The binder covers one continuous patch of its target, a bacterial ArsR family transcriptional regulator. The patch has a greasy hollow between helices and strands, and beside it a strand and loop edge with exposed backbone and a positive charge. Structures and outcomes alike are computed, read from how a model rates each interface; nothing here is measured.

Target sequence: MPQTLDDVARTDVPVEPEPTTQPAGAAEAAAREAAACLFHGFGDRSRLAIVQHLVIGEHRVVDLTAHLGLAQSTVSKHLACLLDCGIVTVRAQGRASVFALAHPAATLELLSAAERLLGLTGDAVVLCPRYGSTTMDEGVAS
Starting binder sequence: MTLYEEARERKRRTFEEYEPINDDAEELQMDYGFVFESQIRKIEKAERAGDPSAERLAREFDELLEMYEEDYEELR

Predicted structure:
Amino acid sequence: MPQTLDDVARTDVPVEPEPTTQPAGAAEAAAREAAACLFHGFGDRSRLAIVQHLVIGEHRVVDLTAHLGLAQSTVSKHLACLLDCGIVTVRAQGRASVFALAHPAATLELLSAAERLLGLTGDAVVLCPRYGSTTMDEGVAS
Amino acid sequence: MTLYEEARERKRRTFEEYEPINDDAEELQMDYGFVFESQIRKIEKAERAGDPSAERLAREFDELLEMYEEDYEELR
């Protein structure tokens, strides 16, 4: 009985304070990680430019390097990031790889929401190309 | 080993065995690298969902590896 004194030795610093329990449940933590990955995919000027070009249509890596004026290795790294986050897809065409938005409509909705938010924060901008581009989807929609 | 883990290991070994020896082979590896990663992600997703398509996707991945090896040999 008296030997519980070791426990009262005030050095029992908080063994843990923090980790109260787990933060959110496993599903909530996974959701935050997925969302963070998605926003990371959009969180770069060059990757946003790539996405804007892909709204117009499919592009090979060489097409994107020509449009952006960036080194191929740089464009490739950005495409790998976008692919990993699920923002783009790739298909083989001969020996080349051709990239497209994985979910064009949802991506446009997200960019439109970002425009609205930026308008509220004081940076009214346009992120979505609005050219009536639907007339140019005939080769893809079939 | 899962189908996902097996596919990722096969990609790693294939790229080590068929390392680029010139600029054309580097470009080939870049293009196939994108296609491989896309297919491996599909395998992972299907496998986690218990979707029977996981095995078909794995067979398609094996075919992509063979295509890479053949195209690489033409550059040697």

The starting binder is the first baseline. Its second helix does most of the work. Phe34 fills the hollow formed by the target's Ser76, Leu79, Ala80, Leu83, Val90 and Phe99. Met30 sits on Val61, Gln72 and Ser76, and Asp31 hydrogen-bonds to Ser97. On the third helix, Asp71 and Glu74 form salt bridges with the target's Arg95.

### Variant 1: L28M, S38Q, R41D

Characterise the effect of L28M, S38Q and R41D, all on the binder's second helix, on binding to the target.

Prediction: Binding suffers. In the baseline, Leu28 rests on the target's Arg95, Ser38 only grazes Leu83 and Val90, and Arg41 hydrogen-bonds to the backbone of Leu83. The model finds no reliable placement for the variant. Replacing a long, positive arginine with a short, negative aspartate may contribute, but the three substitutions are not separated. The baseline stands.

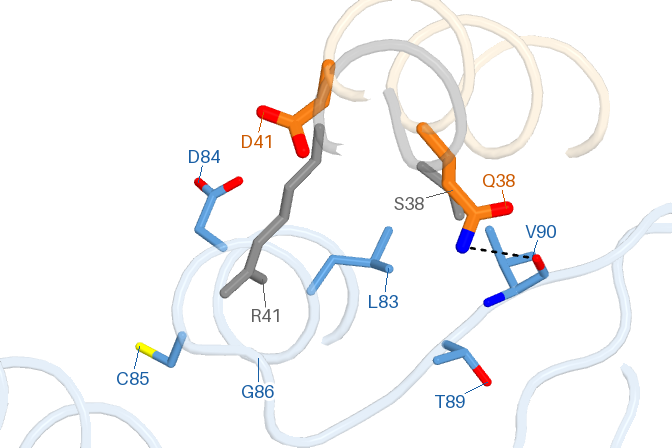
The S38Q and R41D substitutions, with the old side chains in gray, the new ones in orange and the target's residues, including Leu83, Asp84 and Val90, in blue. Each close-up shows one of several predicted models, with close polar atoms joined by dashes; the text follows the consensus of the predictions, so the two can differ.

### Variant 2: D31Y

Could you be kind and say whether, after D31Y in the middle of the second helix, the binder attaches to the target better than before?

Prediction: No, it attaches far less well. Asp31 lies against the target's Ala96 and Ser97 and hydrogen-bonds to both the side chain and the backbone of Ser97. With tyrosine, the predicted complex loses its definition. The likely problem is size: a bulky ring replaces a compact polar group. The baseline keeps Asp31.

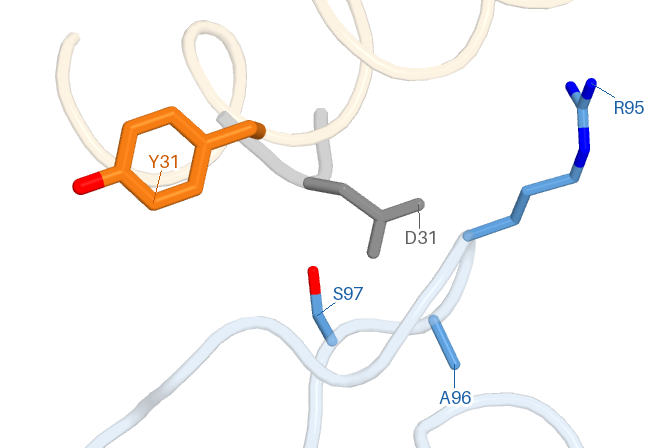
The D31Y substitution beside the target's Arg95, Ala96 and Ser97.

### Variant 3: V35R, S38I, E74Q

Are V35R and S38I on the second helix, with E74Q on the third, likely to strengthen binding?

Prediction: No, together they probably weaken it. Val35 touches the target's Ala92, Ser38 makes only marginal contact, and Glu74 forms a salt bridge with Arg95. None of the replacements has a dependable modelled position. Glutamine is neutral, so it cannot keep that salt bridge, though the loss may equally come from the other two changes. The baseline is unchanged.

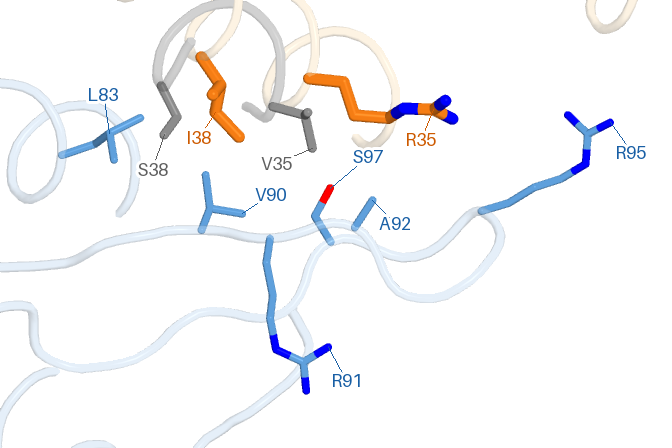
The V35R and S38I substitutions near the target's Leu83, Val90, Arg91 and Ala92.

### Variant 4: D31S

Is binding to the target preserved, improved, or reduced following D31S?

Prediction: Reduced. Asp31 again gives up its place against the target's Ala96 and Ser97, and the model offers no trustworthy pose in return. Serine is polar and can hydrogen-bond, so polarity alone seems insufficient here; its shorter side chain may not reach as aspartate does. Asp31 stays in the baseline.

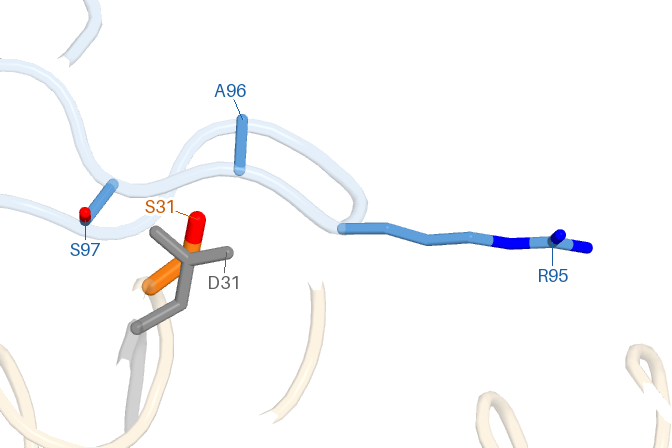
The D31S substitution beside the target's Arg95, Ala96 and Ser97.

### Variant 5: D31I, S38V

Is the variant with D31I and S38V, both on the second helix, a weaker or stronger partner for the target?

Prediction: Much weaker, it appears. Asp31 supplies the hydrogen bonds to the target's Ser97, while Ser38 hardly meets Leu83 and Val90. The altered complex cannot be placed with confidence. Isoleucine's side chain cannot hydrogen-bond, which probably hurts at position 31, but S38V is not tested apart from it. Neither change is kept.

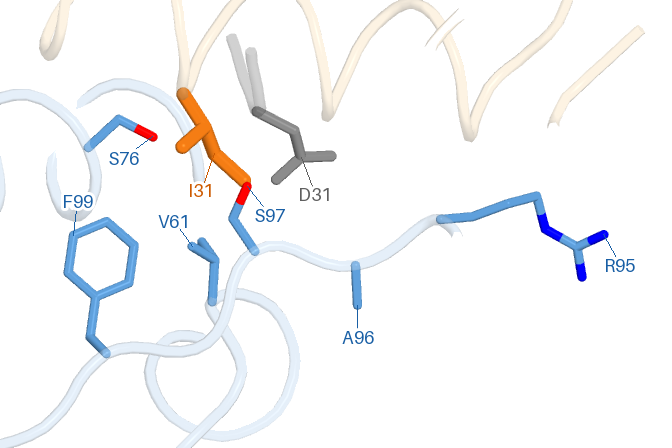
The D31I substitution among target residues including Val61, Arg95, Ala96 and Ser97.

### Variant 6: F34I, S38Y

Characterise the effect of F34I and S38Y, one helical turn apart on the second helix, on binding to the target.

Prediction: Binding suffers badly. Phe34 is the side chain in the greasy hollow, touching Ser76, Leu79, Ala80, Leu83, Val90 and Phe99 of the target; Ser38 lies at its margin. The variant yields no settled arrangement. Isoleucine is smaller than phenylalanine and has no ring, so it may underfill the hollow, though S38Y could share the blame. The baseline remains.

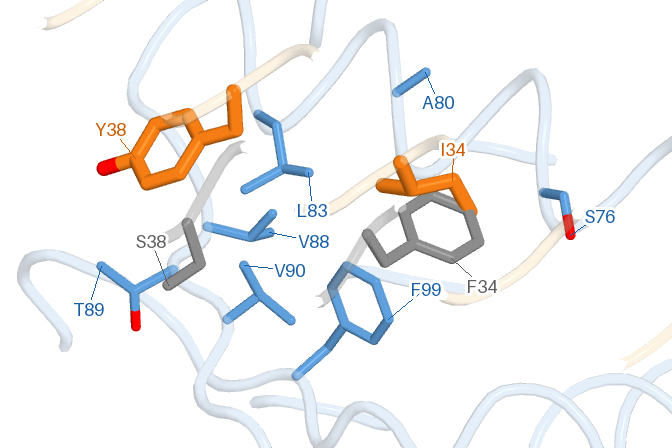
The F34I and S38Y substitutions around target residues including Ala80, Leu83, Val90 and Phe99.

### Variant 7: F34L

Could you be kind and say whether, after F34L alone, the binder attaches to the target better than before?

Prediction: No, it attaches far less well. This single substitution affects only the side chain in the hollow, and the modelled interface is no longer well defined. Leucine is as greasy as the site seems to want, but smaller and without an aromatic ring, so greasiness by itself appears not to be enough. Phe34 is retained.

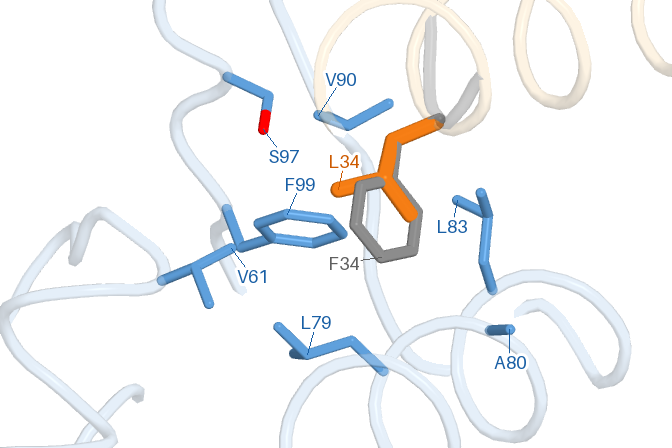
The F34L substitution, with the variant laid onto the earlier design's pose, near target residues including Leu79, Leu83 and Phe99.

### Variant 8: I21E, M30D

Are I21E, in a loop, and M30D, on the second helix, likely to strengthen binding?

Prediction: No, they probably weaken it. Ile21 has no steady contact with the target, whereas Met30 covers Val61, Gln72 and Ser76. The new side chains have no reliable predicted positions. A charged aspartate is a poor match for the greasy Val61, which may explain part of the loss; I21E is not isolated. The baseline carries on as it was.

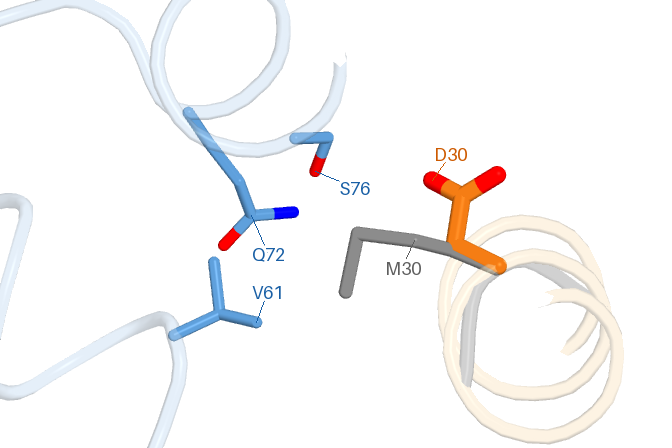
The M30D substitution, with the variant laid onto the earlier design's pose, beside the target's Val61, Gln72 and Ser76.

### Variant 9: L28K, D71S

Is binding to the target preserved, improved, or reduced following L28K on the second helix and D71S on the third?

Prediction: Strongly reduced. Both original side chains meet the target's Arg95: Leu28 by contact, Asp71 by contact and a salt bridge. After the changes, the model commits to no pose. Lysine brings a positive charge towards a positive arginine, so repulsion is a plausible cause, but the two effects cannot be told apart. Leu28 and Asp71 stay.

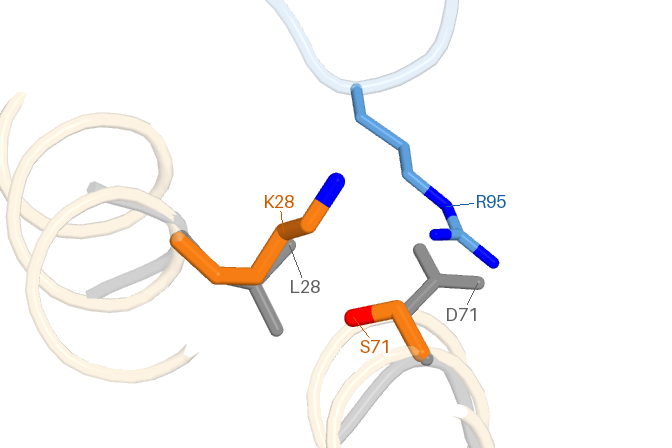
The L28K and D71S substitutions, with the variant laid onto the earlier design's pose, beside the target's Arg95.

### Variant 10: F34M, S38H, D71Y

Is the variant with F34M and S38H on the second helix, and D71Y on the third, a weaker or stronger partner for the target?

Prediction: Far stronger, it appears. Met34 keeps only Ser76, Leu79 and Phe99 of the old hollow contacts. His38, however, settles on Leu83 and Val90 and hydrogen-bonds to Thr89, while Tyr71 gives up the salt bridge but lies on Gly94 and Arg95. The pose shifts, and the binder's unchanged Tyr32 now touches Ala92 and Arg95 and hydrogen-bonds to the backbone of Gly94. The added aromatic and polar contacts probably outweigh the losses, though no single change earns the credit. All three enter the new baseline.

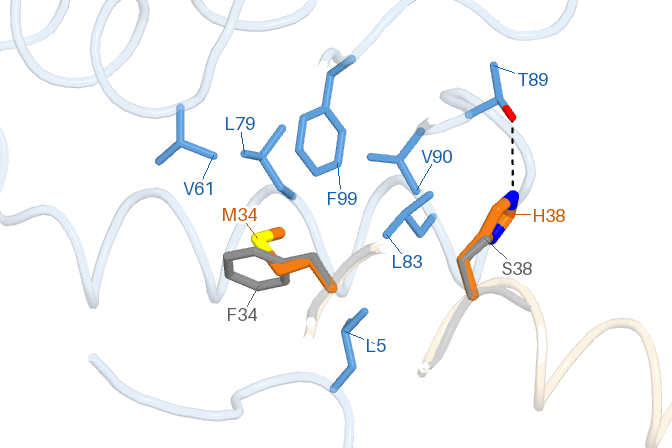
The F34M and S38H substitutions, with the old binder laid onto the new pose, near target residues including Leu79, Leu83, Thr89 and Val90.

### Variant 11: K11L, Y32D, E44R

Characterise the effect of K11L on the first helix, with Y32D and E44R on the second, on binding to the target.

Prediction: Binding suffers badly. Lys11 and Glu44 have no steady target contacts, but Tyr32 touches Ala92 and Arg95 and hydrogen-bonds to the backbone of Gly94. No convincing pose survives. Aspartate is much smaller and lacks the ring, so losing Tyr32 is the likeliest cause, though not a proven one. The baseline keeps all three original residues.

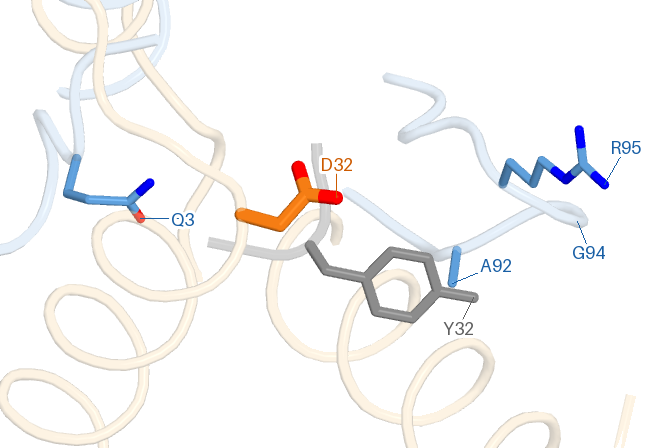
The Y32D substitution, with the variant laid onto the earlier design's pose, near the target's Gln3, Ala92, Gly94 and Arg95.

### Variant 12: D31M, E74S

Could you be kind and say whether, after D31M on the second helix and E74S on the third, the binder attaches to the target better than before?

Prediction: No, it attaches far less well. Asp31 holds Ser97 through hydrogen bonds, and Glu74 pairs with the oppositely charged Arg95. The model places neither replacement reliably. Methionine's side chain is a poor substitute for a hydrogen-bonding one, and serine carries no charge; either loss could matter. The baseline is untouched.

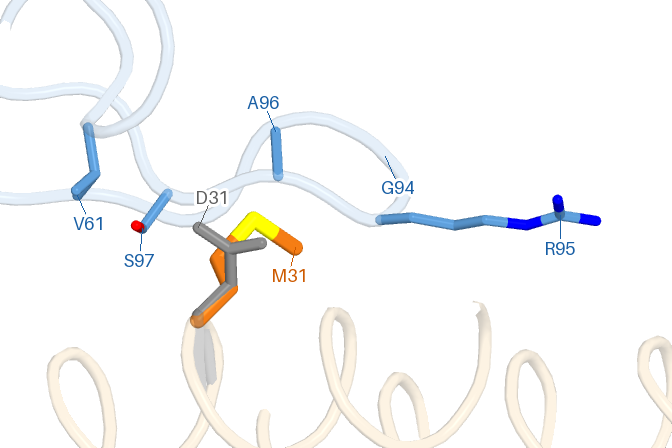
The D31M substitution, with the variant laid onto the earlier design's pose, near target residues including Arg95, Ala96 and Ser97.

### Variant 13: E26N, M30L

Are E26N and M30L, both on the second helix, likely to strengthen binding?

Prediction: No, probably neutral. Position 26 has no steady target contact before or after. Met30 rests on the target's Gln72 in this baseline, and Leu30 makes only a faint version of that contact. Both side chains are greasy and of similar size, which may be why so little changes. Neither substitution is carried forward.

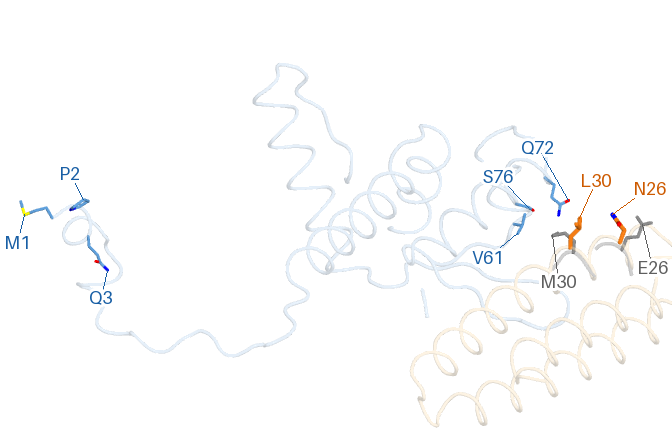
The M30L and E26N substitutions near target residues including Val61, Gln72 and Ser76.

### Variant 14: L28W, M30S

Is binding to the target preserved, improved, or reduced following L28W and M30S on the second helix?

Prediction: Strongly reduced. Trp28 hydrogen-bonds to the backbone of the target's Arg95 in place of Leu28's contact with that residue, and Ser30 loses Gln72. The pose shifts: Asp31 gives up its side-chain hydrogen bonds to Ser97 and its contact with Ala96, gaining a hydrogen bond to Gln72 and one from its own backbone to Ser97. Met34 also reaches Leu83. The small, polar Ser30 may be a poor replacement for methionine, but the pair is not separated. The baseline holds.

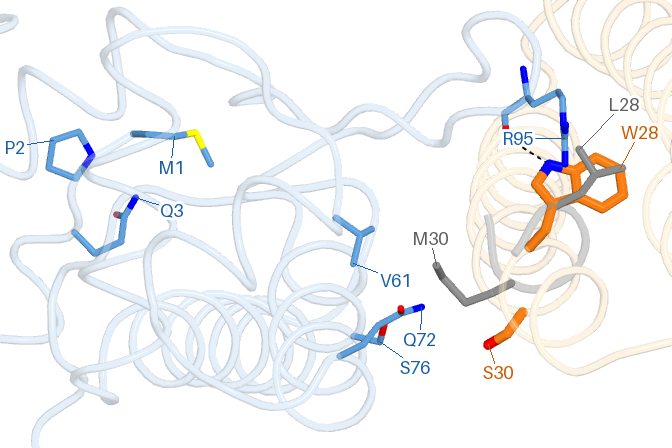
The M30S and L28W substitutions near target residues including Val61, Gln72, Ser76 and Arg95.

### Variant 15: K11Q, V35L

Is the variant with K11Q on the first helix and V35L on the second a weaker or stronger partner for the target?

Prediction: Apparently neither. Position 11 stays clear of the target. Leu35 keeps Val35's contacts with Val90 and Ala92 and adds Arg91 and Ser97; Met30 regains Val61, while Tyr32 loses Ala92. The contacts do not show why the larger side chain brings no advantage. The baseline keeps Lys11 and Val35.

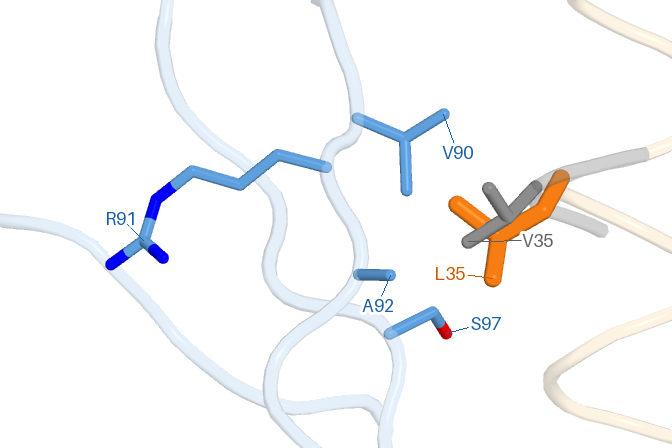
The V35L substitution beside the target's Val90, Arg91, Ala92 and Ser97.

### Variant 16: M34F

Characterise the effect of M34F, in the greasy hollow, on binding to the target.

Prediction: Binding improves. Phe34 keeps Met34's contacts with Ser76, Leu79 and Phe99 and adds Ala80, Leu83 and Val90. Elsewhere, Met30 meets Val61 and Arg41 hydrogen-bonds to the backbone of Leu83. Here the substitution stands alone, so the gain is its own; the aromatic ring probably fills the hollow better. Phe34 joins His38 and Tyr71 in the new baseline.

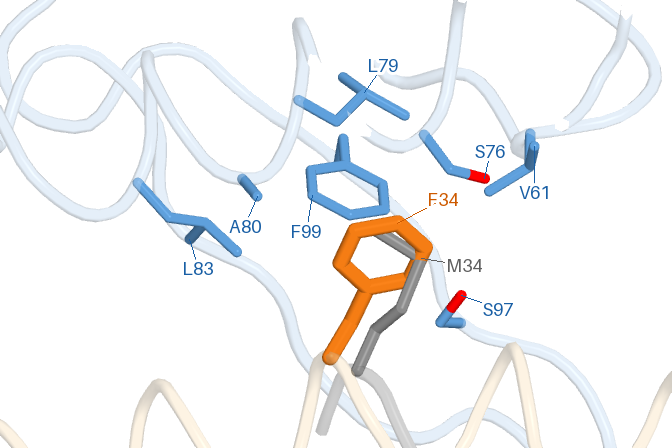
The M34F substitution among target residues including Leu79, Ala80, Leu83 and Phe99.

### Variant 17: E27T, Y71R, E74T

Could you be kind and say whether, after E27T on the second helix, with Y71R and E74T on the third, the binder attaches to the target better than before?

Prediction: No, it attaches far less well. Glu27 makes no steady contact, but Tyr71 lies on the target's Gly94 and Arg95, and Glu74 forms a salt bridge with Arg95. The new complex has no dependable pose. Arg71 places like charge near Arg95, a probable source of repulsion, although losing Glu74 may matter too. The baseline stays put.

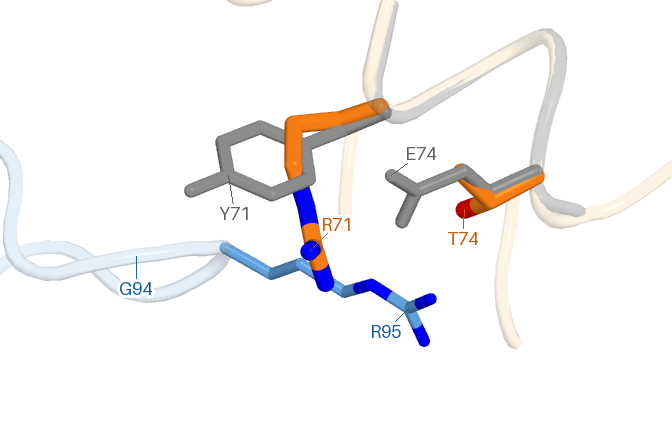
The Y71R and E74T substitutions, with the variant laid onto the earlier design's pose, beside the target's Gly94 and Arg95.

### Variant 18: L28F, Y32M, F34Y

Are L28F, Y32M and F34Y, all on the second helix, likely to strengthen binding?

Prediction: No, they probably weaken it greatly. Leu28 touches Arg95, Tyr32 reaches Ala92, Arg95 and the backbone of Gly94, and Phe34 occupies the hollow. The model can no longer position the binder confidently. Tyrosine adds a polar hydroxyl where the surroundings are mostly greasy, which may be costly, but three changes at once leave the cause open. None is adopted.

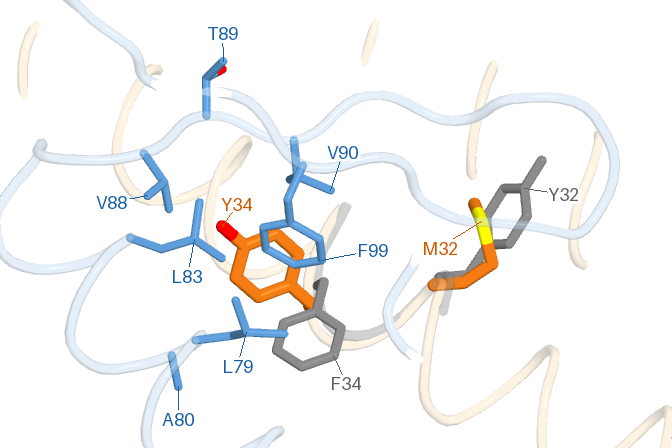
The F34Y and Y32M substitutions, with the variant laid onto the earlier design's pose, near target residues including Ala80, Leu83, Val90 and Phe99.

### Variant 19: D31N, E66R

Is binding to the target preserved, improved, or reduced following D31N on the second helix and E66R on the third?

Prediction: Improved. Asn31 keeps Asp31's contacts with Ala96 and Ser97 and its hydrogen bonds to Ser97, and adds one to the backbone of Arg95. Position 66 has no steady target contact before or after. Asparagine is nearly aspartate's size but neutral, which may suit this edge better; still, E66R is not tested separately. Both substitutions enter the baseline.

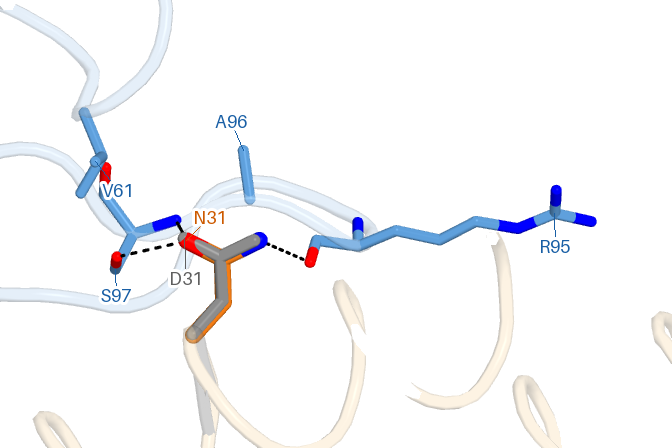
The D31N substitution, with the old binder laid onto the new pose, near the target's Val61, Arg95, Ala96 and Ser97.

### What this target wants from a binder

The best design overall is this baseline, which differs from the start by D31N, S38H, E66R and D71Y. It is predicted to bind far better than the starting design.

Final binder sequence: MTLYEEARERKRRTFEEYEPINDDAEELQMNYGFVFEHQIRKIEKAERAGDPSAERLAREFDELLRMYEEYYEELR

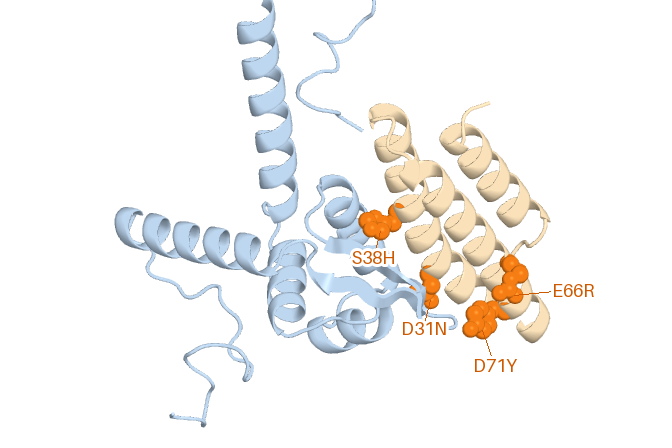
The whole final complex, with the target in pale blue, the binder in pale orange and the side chains that differ from the start as orange spheres.

The predictions favor phenylalanine at position 34, in the greasy hollow. Leucine alone is much worse, and phenylalanine improves on methionine; isoleucine and tyrosine appear only in losing combinations.

Position 31 favors a compact side chain that hydrogen-bonds along the target's Arg95 to Ser97 edge. Asparagine looks best, with the doubt that E66R came with it. Serine and tyrosine lose on their own, and isoleucine and methionine lose in company.

Around the target's Arg95, the predictions favor tyrosine at 71 and glutamate at 74, and give no support to added positive charge at 28 or 71. Tyr32 and Leu28 also seem worth keeping, though their replacements were never tested alone. Histidine at 38 gains a hydrogen bond to Thr89 within a successful trio, while glutamine, isoleucine, valine and tyrosine there all came in losing groups.

Position 30 appears to tolerate methionine or leucine, and position 35 valine or leucine; charged replacements at either came with losses. Arg41, which forms a salt bridge with the target's Asp84 in the final model, is best left positive.